Reading an antibody against PurS, one replacement at a time

The starting design is an antibody Fv, a heavy-chain and a light-chain variable domain, set against PurS, a subunit of phosphoribosylformylglycinamidine synthase, from an archaeon (Euryarchaeota archaeon RBG_16_68_12). Nothing here was measured: the structures and the binding outcomes all come out of a computer model. Numbers run sequentially along each chain shown.

Target sequence: MGHGPFESLKYAVGIRGPGEVVRARVEIHLKKGVADPEGDNVLKALKLLGFQSVSAVRSIKVFEIDIGERSRAGAQTAVEEMCRKLLANPVIHDYRIRVESPKAPPRVRKRSARR
Starting design, heavy chain then light chain: VH: EVQLQESGPSLVKPSQTLSLTCSVTGDSITNNFWSWIRKFPGNKLEYMGYIDQDGLTTYHPSLKSRISITRDTSKNQHYLQLSSVTTEDTATYYCANTSKGYWGEGTLVTVSA VL: DIVLTQSPATLSVTPGDSVSLSCRASQSVSKNLHWYQQKSHESPRLLIKYASTLQSGIPSRFSGSGSGTDFTLSINSVETEDFGMYFCQQDYADPLTFGGGTKLEIK

In silico complex, binder last:
């Protein structure tokens, strides 16, 4: 009984300590000329609601993926494969991957000790 | 279609700085990671370093004191500088995007007095 | 540094033979192991990404397997165009490294 959904969830999360998690953002765009029914329906609805100056609406899917890779280059490679195997269809999609750079701890702007 | 092309001098004297340019067409260099890799005589490859989408670099530790990878996003180019070269730096230098498998043609740089 | 050790250093075969090339990592690289082919006077060509994913345009006689520390590139029925150098490369951890290569040559 100690398997199935619980086991899958633990592996899917894959979270490590702060220094071991790399975040990637993947934007999935429709190629030029590909129909966008969601965007088209939103455009129609906006015009019916009185926003007549809207000329186009484009829908974009965004995935945020936390990855336990140890290098940013490795994370880029892994997410590229995720796009190829699952997240995007090369016939109708373009995608953009952005692996977040590690950030220095926020430099707390010292507010003067007001004494 | 993404294409990469290395350019720079083919002959550099010892102690000088080796400077190479990678020109990228077909994609913006701010959308991916870009790398410099060299192949020594004897067919050994060394991954010298890479620059990410935000301009942050990672270098091979053995080169850290001598290497600089920079970019000019308006020209869609990235650059390699390797200072204080010796004859042991003679190699074919490649720029690449290894996550997608894109490589330039390579440029042979000879370091000789 | 993660050291990738390729064996054999040279492999001499007749066209039509099937071969396996080994890459062993000094510590686990998970599946972050990629295979390149480099023929004389050419740039490296990516064959296999992420241990086993065949790249577009690469003949199906090429395959990859393994994870962790032991990886294999297999070529089923070698063709004359397959002769050249083969390198494994890891991007699991910095610094990124290549193996020393296996030369595939005609017997």
């Amino acid at each position: 009984m100690g398997h199935g959904p619980f086991e899958s969830l633990k592996y899917a999360v894959g979270i490590r300590g702060p220094g071991e998690v790399v975040r990637a953002r993947v934007e999935i765009h429709l190629k030029k000329g590909v129909a966008d029914p969601e965007g088209d329906n939103v455009l129609k609805a906006l015009k019916l609601l009185g926003f007549q100056s809207v000329s186009a609406v484009r829908s974009i899917k965004v995935f945020e993926i936390d990855i336990g890779e140890r290098s940013r280059a490795g994370a880029q490679t892994a997410v590229e494969e995720m796009c190829r195997k699952l997240l995007a269809n090369p016939v109708i999609h373009d995608y953009r991957i952005r692996v977040e750079s590690p950030k220095a701890p926020p430099r707390v702007r010292k507010r003067s000790a007001r004494r | 279609e993404v294409q990469l092309q290395e350019s720079g001098p083919s002959l550099v004297k010892p102690s000088q700085t080796l400077s190479l340019t990678c020109s990228v067409t077909g994609d913006s260099i701010t959308n991916n990671f870009w790398s410099w890799i060299r192949k020594f005589p004897g067919n050994k490859l060394e991954y010298m370093g890479y620059i990410d989408q935000d301009g942050l670099t990672t270098y091979h530790p053995s080169l850290k004191s001598r290497i600089s990878i920079t970019r000019d996003t308006s020209k869609n180019q990235h650059y390699l500088q390797l200072s204080s070269v010796t004859t042991e730096d003679t190699a074919t230098y490649y720029c690449a995007n290894t996550s997608k498998g894109y490589w330039g043609e390579g440029t042979l740089v000879t370091v000789s007095a | 540094d993660i050291v990738l050790t390729q064996s054999p250093a040279t492999l001499s075969v007749t066209p039509g033979d099937s071969v396996s090339l080994s890459c062993r990592a000094s510590q686990s690289v998970s599946k972050n192991l990629h295979w390149y082919q480099q023929k004389s006077h050419e740039s490296p060509r990516l064959l296999i990404k992420y241990a086993s994913t065949l790249q577009s345009g690469i003949p199906s006689r090429f395959s990859g397997s393994g994870s962790g520390t032991d990886f294999t590139l297999s070529i089923n029925s070698v063709e004359t165009e397959d002769f050249g150098m083969y390198f494994c490369q890891q991007d699991y951890a910095d610094p990124l490294t290549f193996g020393g290569g296996t030369k595939l040559e005609i017997k």

The antibody sits over a target helix running from about R72 to R84, the loop just before it, and a neighboring strand that includes I97, R98 and V99. This surface is rich in charge, with arginines at one end and the acids E80 and E81 further along. The heavy chain answers with acids of its own: D52 forms a salt bridge with the target's R72, and D54 forms one with R98. Heavy-chain K100 pairs with E80, and light-chain K49 with E81. Between them, heavy-chain F33 packs against R72, A73, Q76 and V99, while light-chain D91 hydrogen-bonds around S71, G74 and T77. This design is the first baseline.

Is heavy-chain Y50L something I'd regret ordering, binding-wise? Probably; predicted binding gets worse, so the baseline stays. Y50 sits in CDR-H2 and packs on the target's A73. The model can't place the leucine version with any confidence, so there is no new contact to read. Leucine is greasy and has no polar group, which may suit this charged neighborhood less well.

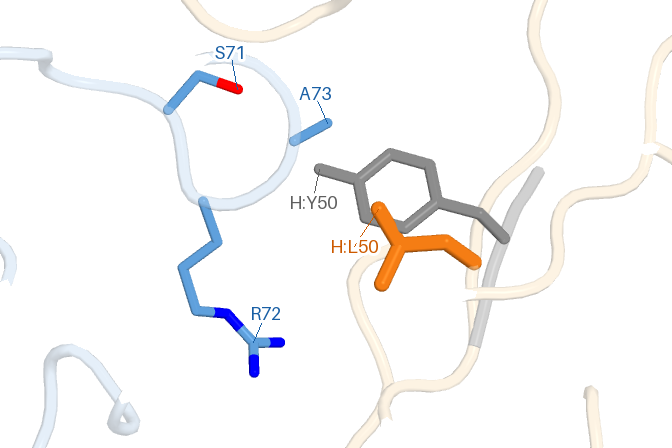
Heavy-chain Y50L close up, with the old side chain in gray, the new one in orange and target residues S71, R72 and A73 in blue. In every panel, a dashed line is a polar contact in that particular model; the text goes by what most predictions agree on, which may be fewer bonds.

Does Y50E, at the same heavy-chain position, damage binding to the target? It doesn't; binding is predicted to be about the same, and the baseline is kept. The glutamate makes only marginal contact with A73, and nearby L56 no longer packs on R72. Those losses would suggest a weaker candidate, so the contacts don't explain the tie. One possibility is that a polar side chain is tolerated here where leucine is not.

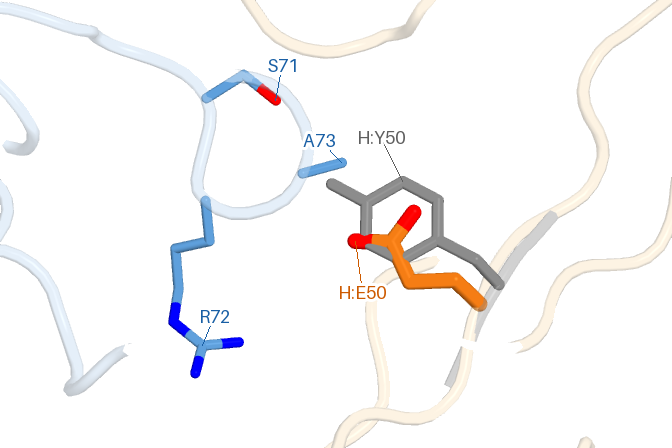
Heavy-chain Y50E beside target residues S71, R72 and A73.

Is this binder worse than the baseline after heavy-chain F33M/S99T and light-chain T53D? No, it is predicted to bind better, and it becomes the new baseline. In CDR-H1, M33 covers the same four residues as F33 did: R72, A73, Q76 and V99. In CDR-H3, T99 still packs on Q76 and T77. In CDR-L2, T53 had a hydrogen bond to K85; D53 makes a salt bridge with it instead, but also lies near the like-charged E81. Elsewhere, heavy-chain Y50 gains a hydrogen bond to the backbone of A73, while heavy-chain N32 loses its bond to Q76. With three replacements made together, the gain can't be assigned to any one of them.

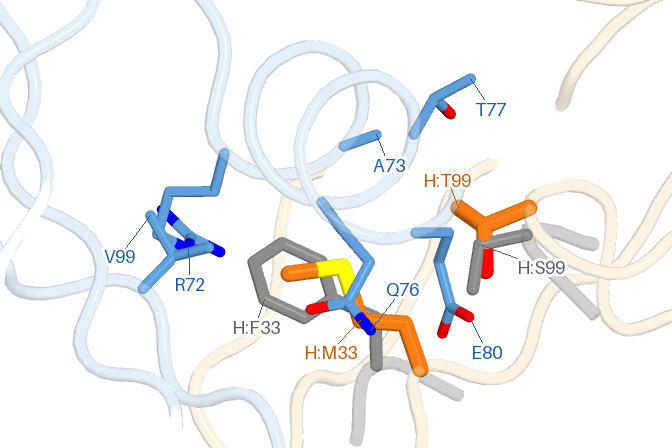
Heavy-chain F33M/S99T with target residues R72, A73, Q76, T77, E80 and V99.

Does light-chain L96F leave binding unchanged? No, predicted binding drops sharply, and the baseline stays put. L96, in CDR-L3, makes only slight contact with the target's S71 and A73. With phenylalanine there, the model finds no trustworthy arrangement of the complex. A plausible reason is size: the aromatic ring is bulkier than leucine and may not be accommodated.

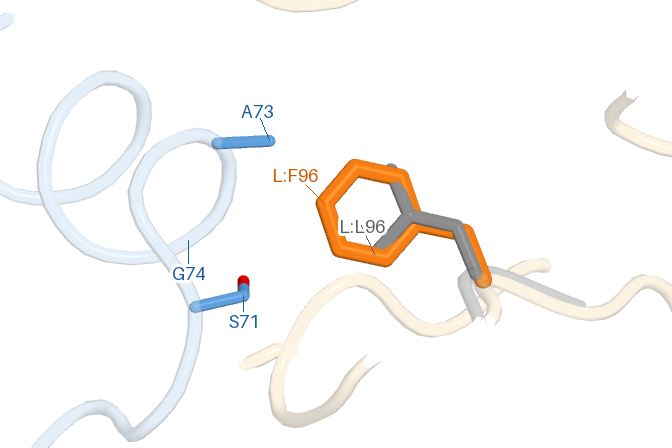
Light-chain L96F, laid onto the earlier design's pose, near target residues S71, A73 and G74.

After light-chain D53T, is binding to the target going down? No, it is predicted to go up instead, and this candidate is the new baseline. The replacement restores the starting residue in CDR-L2, now alongside heavy-chain M33 and T99. D53's salt bridge with K85 disappears; T53 hydrogen-bonds to E81 and packs on E81 and R84. Light-chain K49 loses its salt bridge with E81, yet the prediction still improves. Removing a negative charge from beside an acidic target residue probably helps.

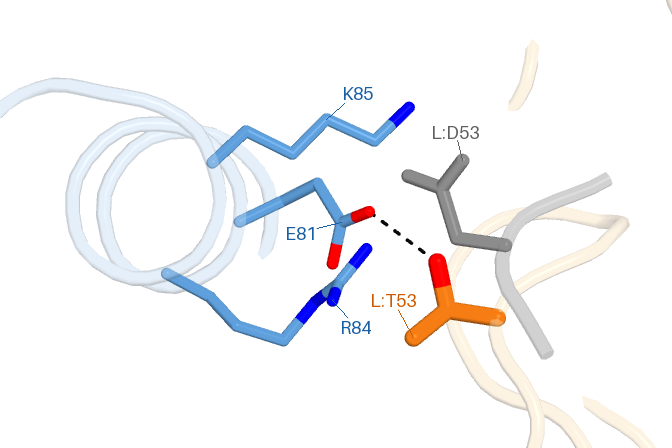
Light-chain D53T with target residues E81, R84 and K85.

Would I regret ordering light-chain Y92F, binding-wise? No, it is predicted to improve binding, and it is carried forward. Y92 lies in CDR-L3, where it packs on E69 and R70 and hydrogen-bonds to the backbone of G68. F92 gives up that bond and the E69 packing, but keeps its ring against R70 and a backbone-to-backbone bond with S71. The likely reading is that the aromatic ring matters more here than the hydroxyl. Light-chain N32 also shifts, gaining a hydrogen bond to R70 and packing on G74.

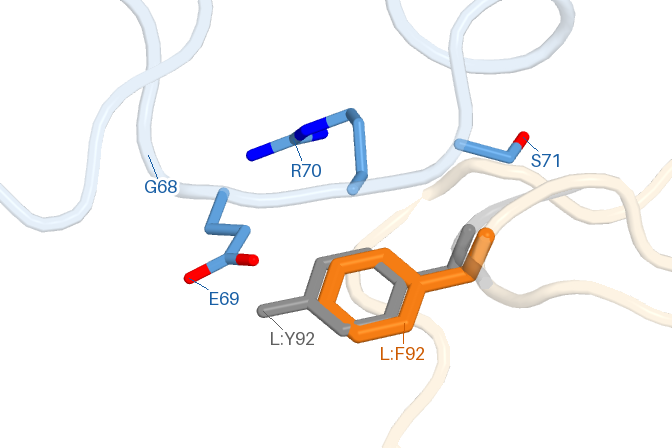
Light-chain Y92F with target residues G68, E69, R70 and S71.

Does heavy-chain M33T damage binding to the target? It does; binding is predicted to suffer badly, and the baseline doesn't change. M33 spans R72, A73, Q76 and V99 from CDR-H1, whereas T33 holds no steady contact with any of them. Threonine is smaller, and probably leaves this patch unfilled. The heavy-chain T99 bond to E80 goes as well.

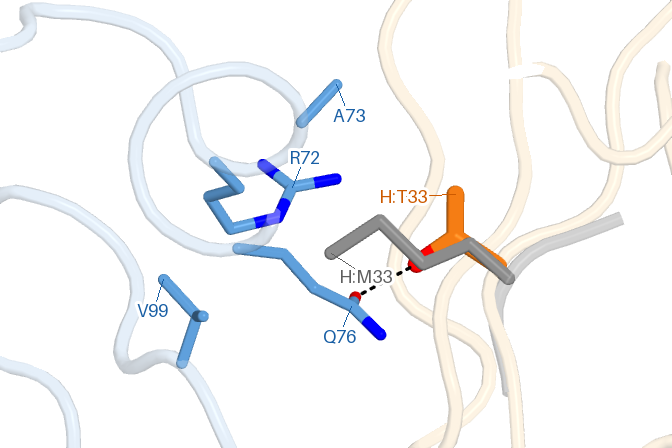
Heavy-chain M33T with target residues R72, A73, Q76 and V99.

Is the binder worse than the baseline after light-chain S30A/N32D/L96F? Yes, it is predicted to bind far worse, and it is set aside. In the baseline, S30 only grazes R70 from CDR-L1, while N32 hydrogen-bonds to R70, T77 and the backbone of G74. L96 again has just slight contact with S71 and A73. None of the new side chains has a reliable modelled position. L96F was also harmful on its own, against an earlier baseline, so it may account for much of the drop, but this candidate can't show what S30A or N32D contributes.

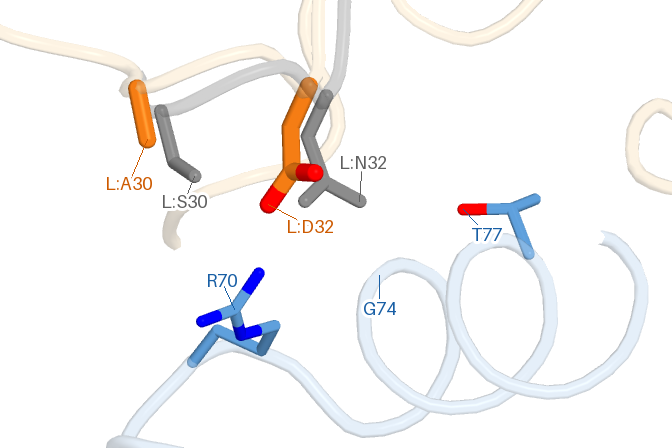
Light-chain S30A/N32D, laid onto the earlier design's pose, near target residues R70, G74 and T77.

Does light-chain S30A alone leave binding unchanged? Yes, it is predicted to stay about level, and the baseline is retained. Serine and alanine both touch R70 only lightly. The serine hydroxyl makes no listed bond to the target, so losing it probably costs little.

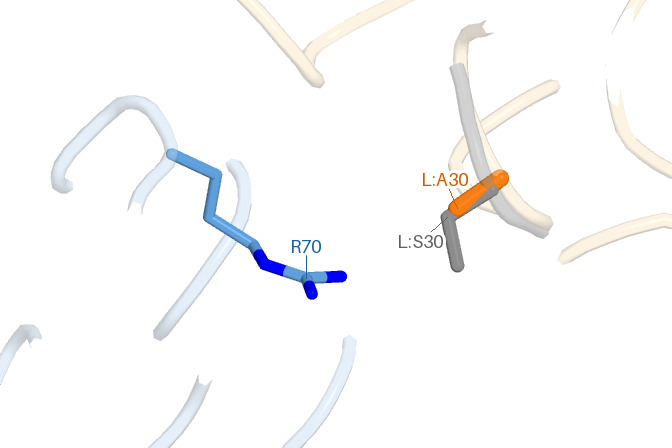
Light-chain S30A beside target residue R70.

With heavy-chain D54T and light-chain F92P/D94E together, is binding to the target going down? Yes, it is predicted to fall a long way, and the baseline holds. D54, in CDR-H2, has a salt bridge with R98 that uncharged threonine can't form. In CDR-L3, F92 packs on R70, and proline there has no aromatic ring to offer. D94 only skims S71, and glutamate keeps its charge. The model can't settle any of the three new residues, and the damage can't be divided among them.

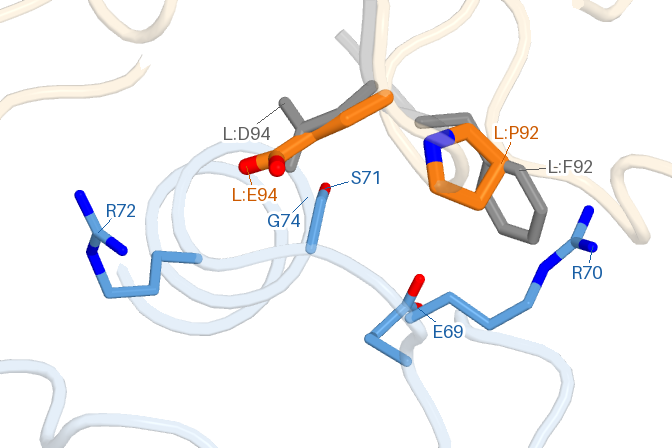
Light-chain F92P/D94E with target residues E69, R70, S71, R72 and G74.

Is heavy-chain M33F something to regret ordering, binding-wise? Probably; predicted binding gets worse, so M33 remains in the baseline. This replacement puts back the starting phenylalanine in CDR-H1, and it packs on the same R72, A73, Q76 and V99. The differences lie elsewhere: heavy-chain Q53 loses its hydrogen bond to Q76, heavy-chain T99 loses E80, and light-chain N32 loses R70. Why the methionine does better isn't clear from its own contacts, though its flexible side chain may adapt more easily than a rigid ring.

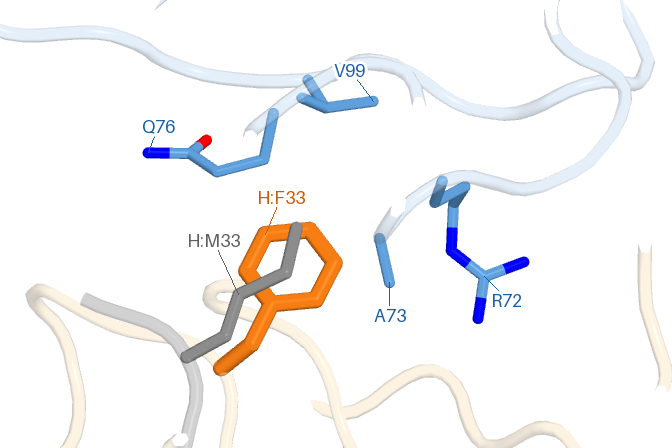
Heavy-chain M33F with target residues R72, A73, Q76 and V99.

Does heavy-chain M33R with light-chain N32G/H34F damage binding to the target? It does; binding is predicted to be far worse, and the baseline stands. M33R would put a positive charge close to the target's R72, a likely handicap. N32G removes the side chain that bonds to R70, T77 and the backbone of G74, and H34F changes a CDR-L1 residue that packs on T77. No confident placement emerges for any of them, so their separate effects are unknown.

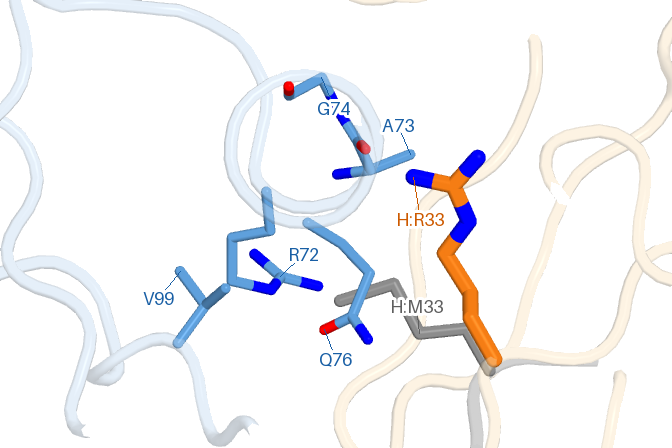
Heavy-chain M33R, laid onto the earlier design's pose, near target residues R72, A73, G74, Q76 and V99.

Is this a worse binder than the baseline after light-chain T53H? No, it is predicted to bind about the same, and T53 is kept. Histidine in CDR-L2 holds the hydrogen bond to E81, adds one to R84, and packs on R84 but no longer on E81. Both side chains can hydrogen-bond to E81 without bringing a negative charge, which may be why they come out level.

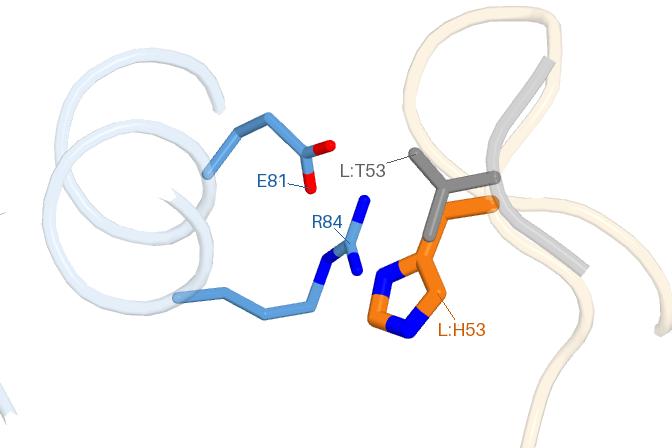
Light-chain T53H with target residues E81 and R84.

Does light-chain A93G leave binding unchanged? No, it is predicted to go down, and the baseline is unaltered. A93 barely meets S71 from CDR-L3, and G93 does little more, brushing R70 and S71. The visible changes are next door, where light-chain N32 loses its bond to R70 and its packing on G74. Glycine is more flexible than alanine, so a looser loop is a reasonable guess.

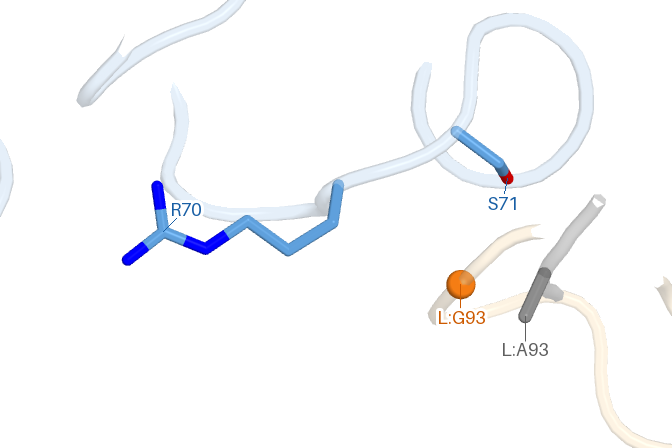
Light-chain A93G with target residues R70 and S71.

After light-chain Y50R, is binding to the target going down? Yes, a decline is predicted, and the baseline survives. Y50, in CDR-L2, packs on A78 and E81. R50 keeps that packing, adds T77, and forms salt bridges with E69 and E81, as its positive charge would allow. Yet heavy-chain T99 loses its bond to E80, and light-chain N32 loses R70 and G74. The new charge pairs apparently don't make up for what is lost.

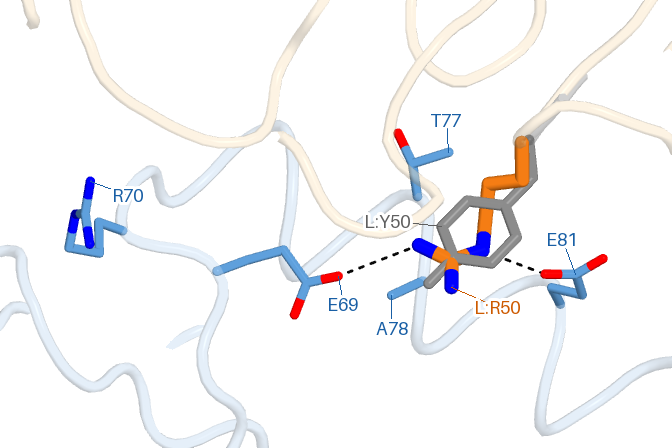
Light-chain Y50R with target residues E69, R70, T77, A78 and E81.

Would heavy-chain D52H be one to regret, binding-wise? Probably; binding is predicted to get worse, and the baseline is left as it was. D52, in CDR-H2, has a salt bridge with R72. H52 has only a hydrogen bond to R72, plus packing on R72 and V99. Heavy-chain D54 moves its salt bridge from R98 to R72, leaving R98 without one. Histidine lacks aspartate's negative charge, a likely disadvantage beside two arginines.

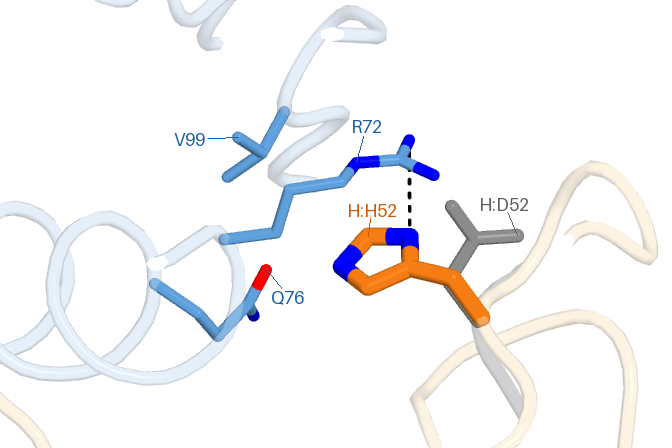
Heavy-chain D52H with target residues R72, Q76 and V99.

The best design overall is therefore the candidate that brought in light-chain Y92F. It differs from the start by heavy-chain F33M/S99T and light-chain Y92F, with light-chain T53 back to its original residue. Its predicted binding is far better than the starting design's, and the model is moderately confident in its interface.

Final design, heavy chain then light chain: VH: EVQLQESGPSLVKPSQTLSLTCSVTGDSITNNMWSWIRKFPGNKLEYMGYIDQDGLTTYHPSLKSRISITRDTSKNQHYLQLSSVTTEDTATYYCANTTKGYWGEGTLVTVSA VL: DIVLTQSPATLSVTPGDSVSLSCRASQSVSKNLHWYQQKSHESPRLLIKYASTLQSGIPSRFSGSGSGTDFTLSINSVETEDFGMYFCQQDFADPLTFGGGTKLEIK

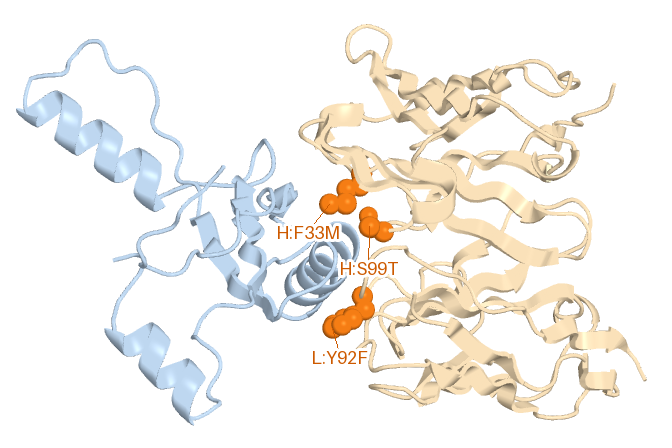
The whole final complex, with the target in pale blue, the binder in pale orange, and the side chains that differ from the start as orange spheres.

What does this target want from a binder? The predictions favor a large, uncharged, flexible side chain at heavy-chain 33, against R72, A73, Q76 and V99. Methionine does best, phenylalanine is weaker, and threonine is much worse; arginine was only tried in company. Next to it, the target's arginines call for negative charge. Heavy-chain D52 is supported by its own replacement, while D54, which pairs with R98, was changed only alongside others. At heavy-chain 50, tyrosine and glutamate come out level and leucine falls behind.

On the light chain, position 92 favors an aromatic ring against R70, with phenylalanine ahead of tyrosine. Position 53, facing E81, suits a side chain that can hydrogen-bond without negative charge, such as threonine or histidine. Position 50 is better as tyrosine than arginine, even though arginine gains salt bridges. N32, D91 and heavy-chain K100 make many of the remaining polar contacts, but none was tested alone, so keeping them is simply the cautious choice.

The predictions also advise against disturbing CDR-L3 residues that hardly touch the target: L96F and A93G both lose ground. S30 in CDR-L1 is more forgiving, at least toward alanine. A residue's own contacts, then, are only a partial guide to what it is worth.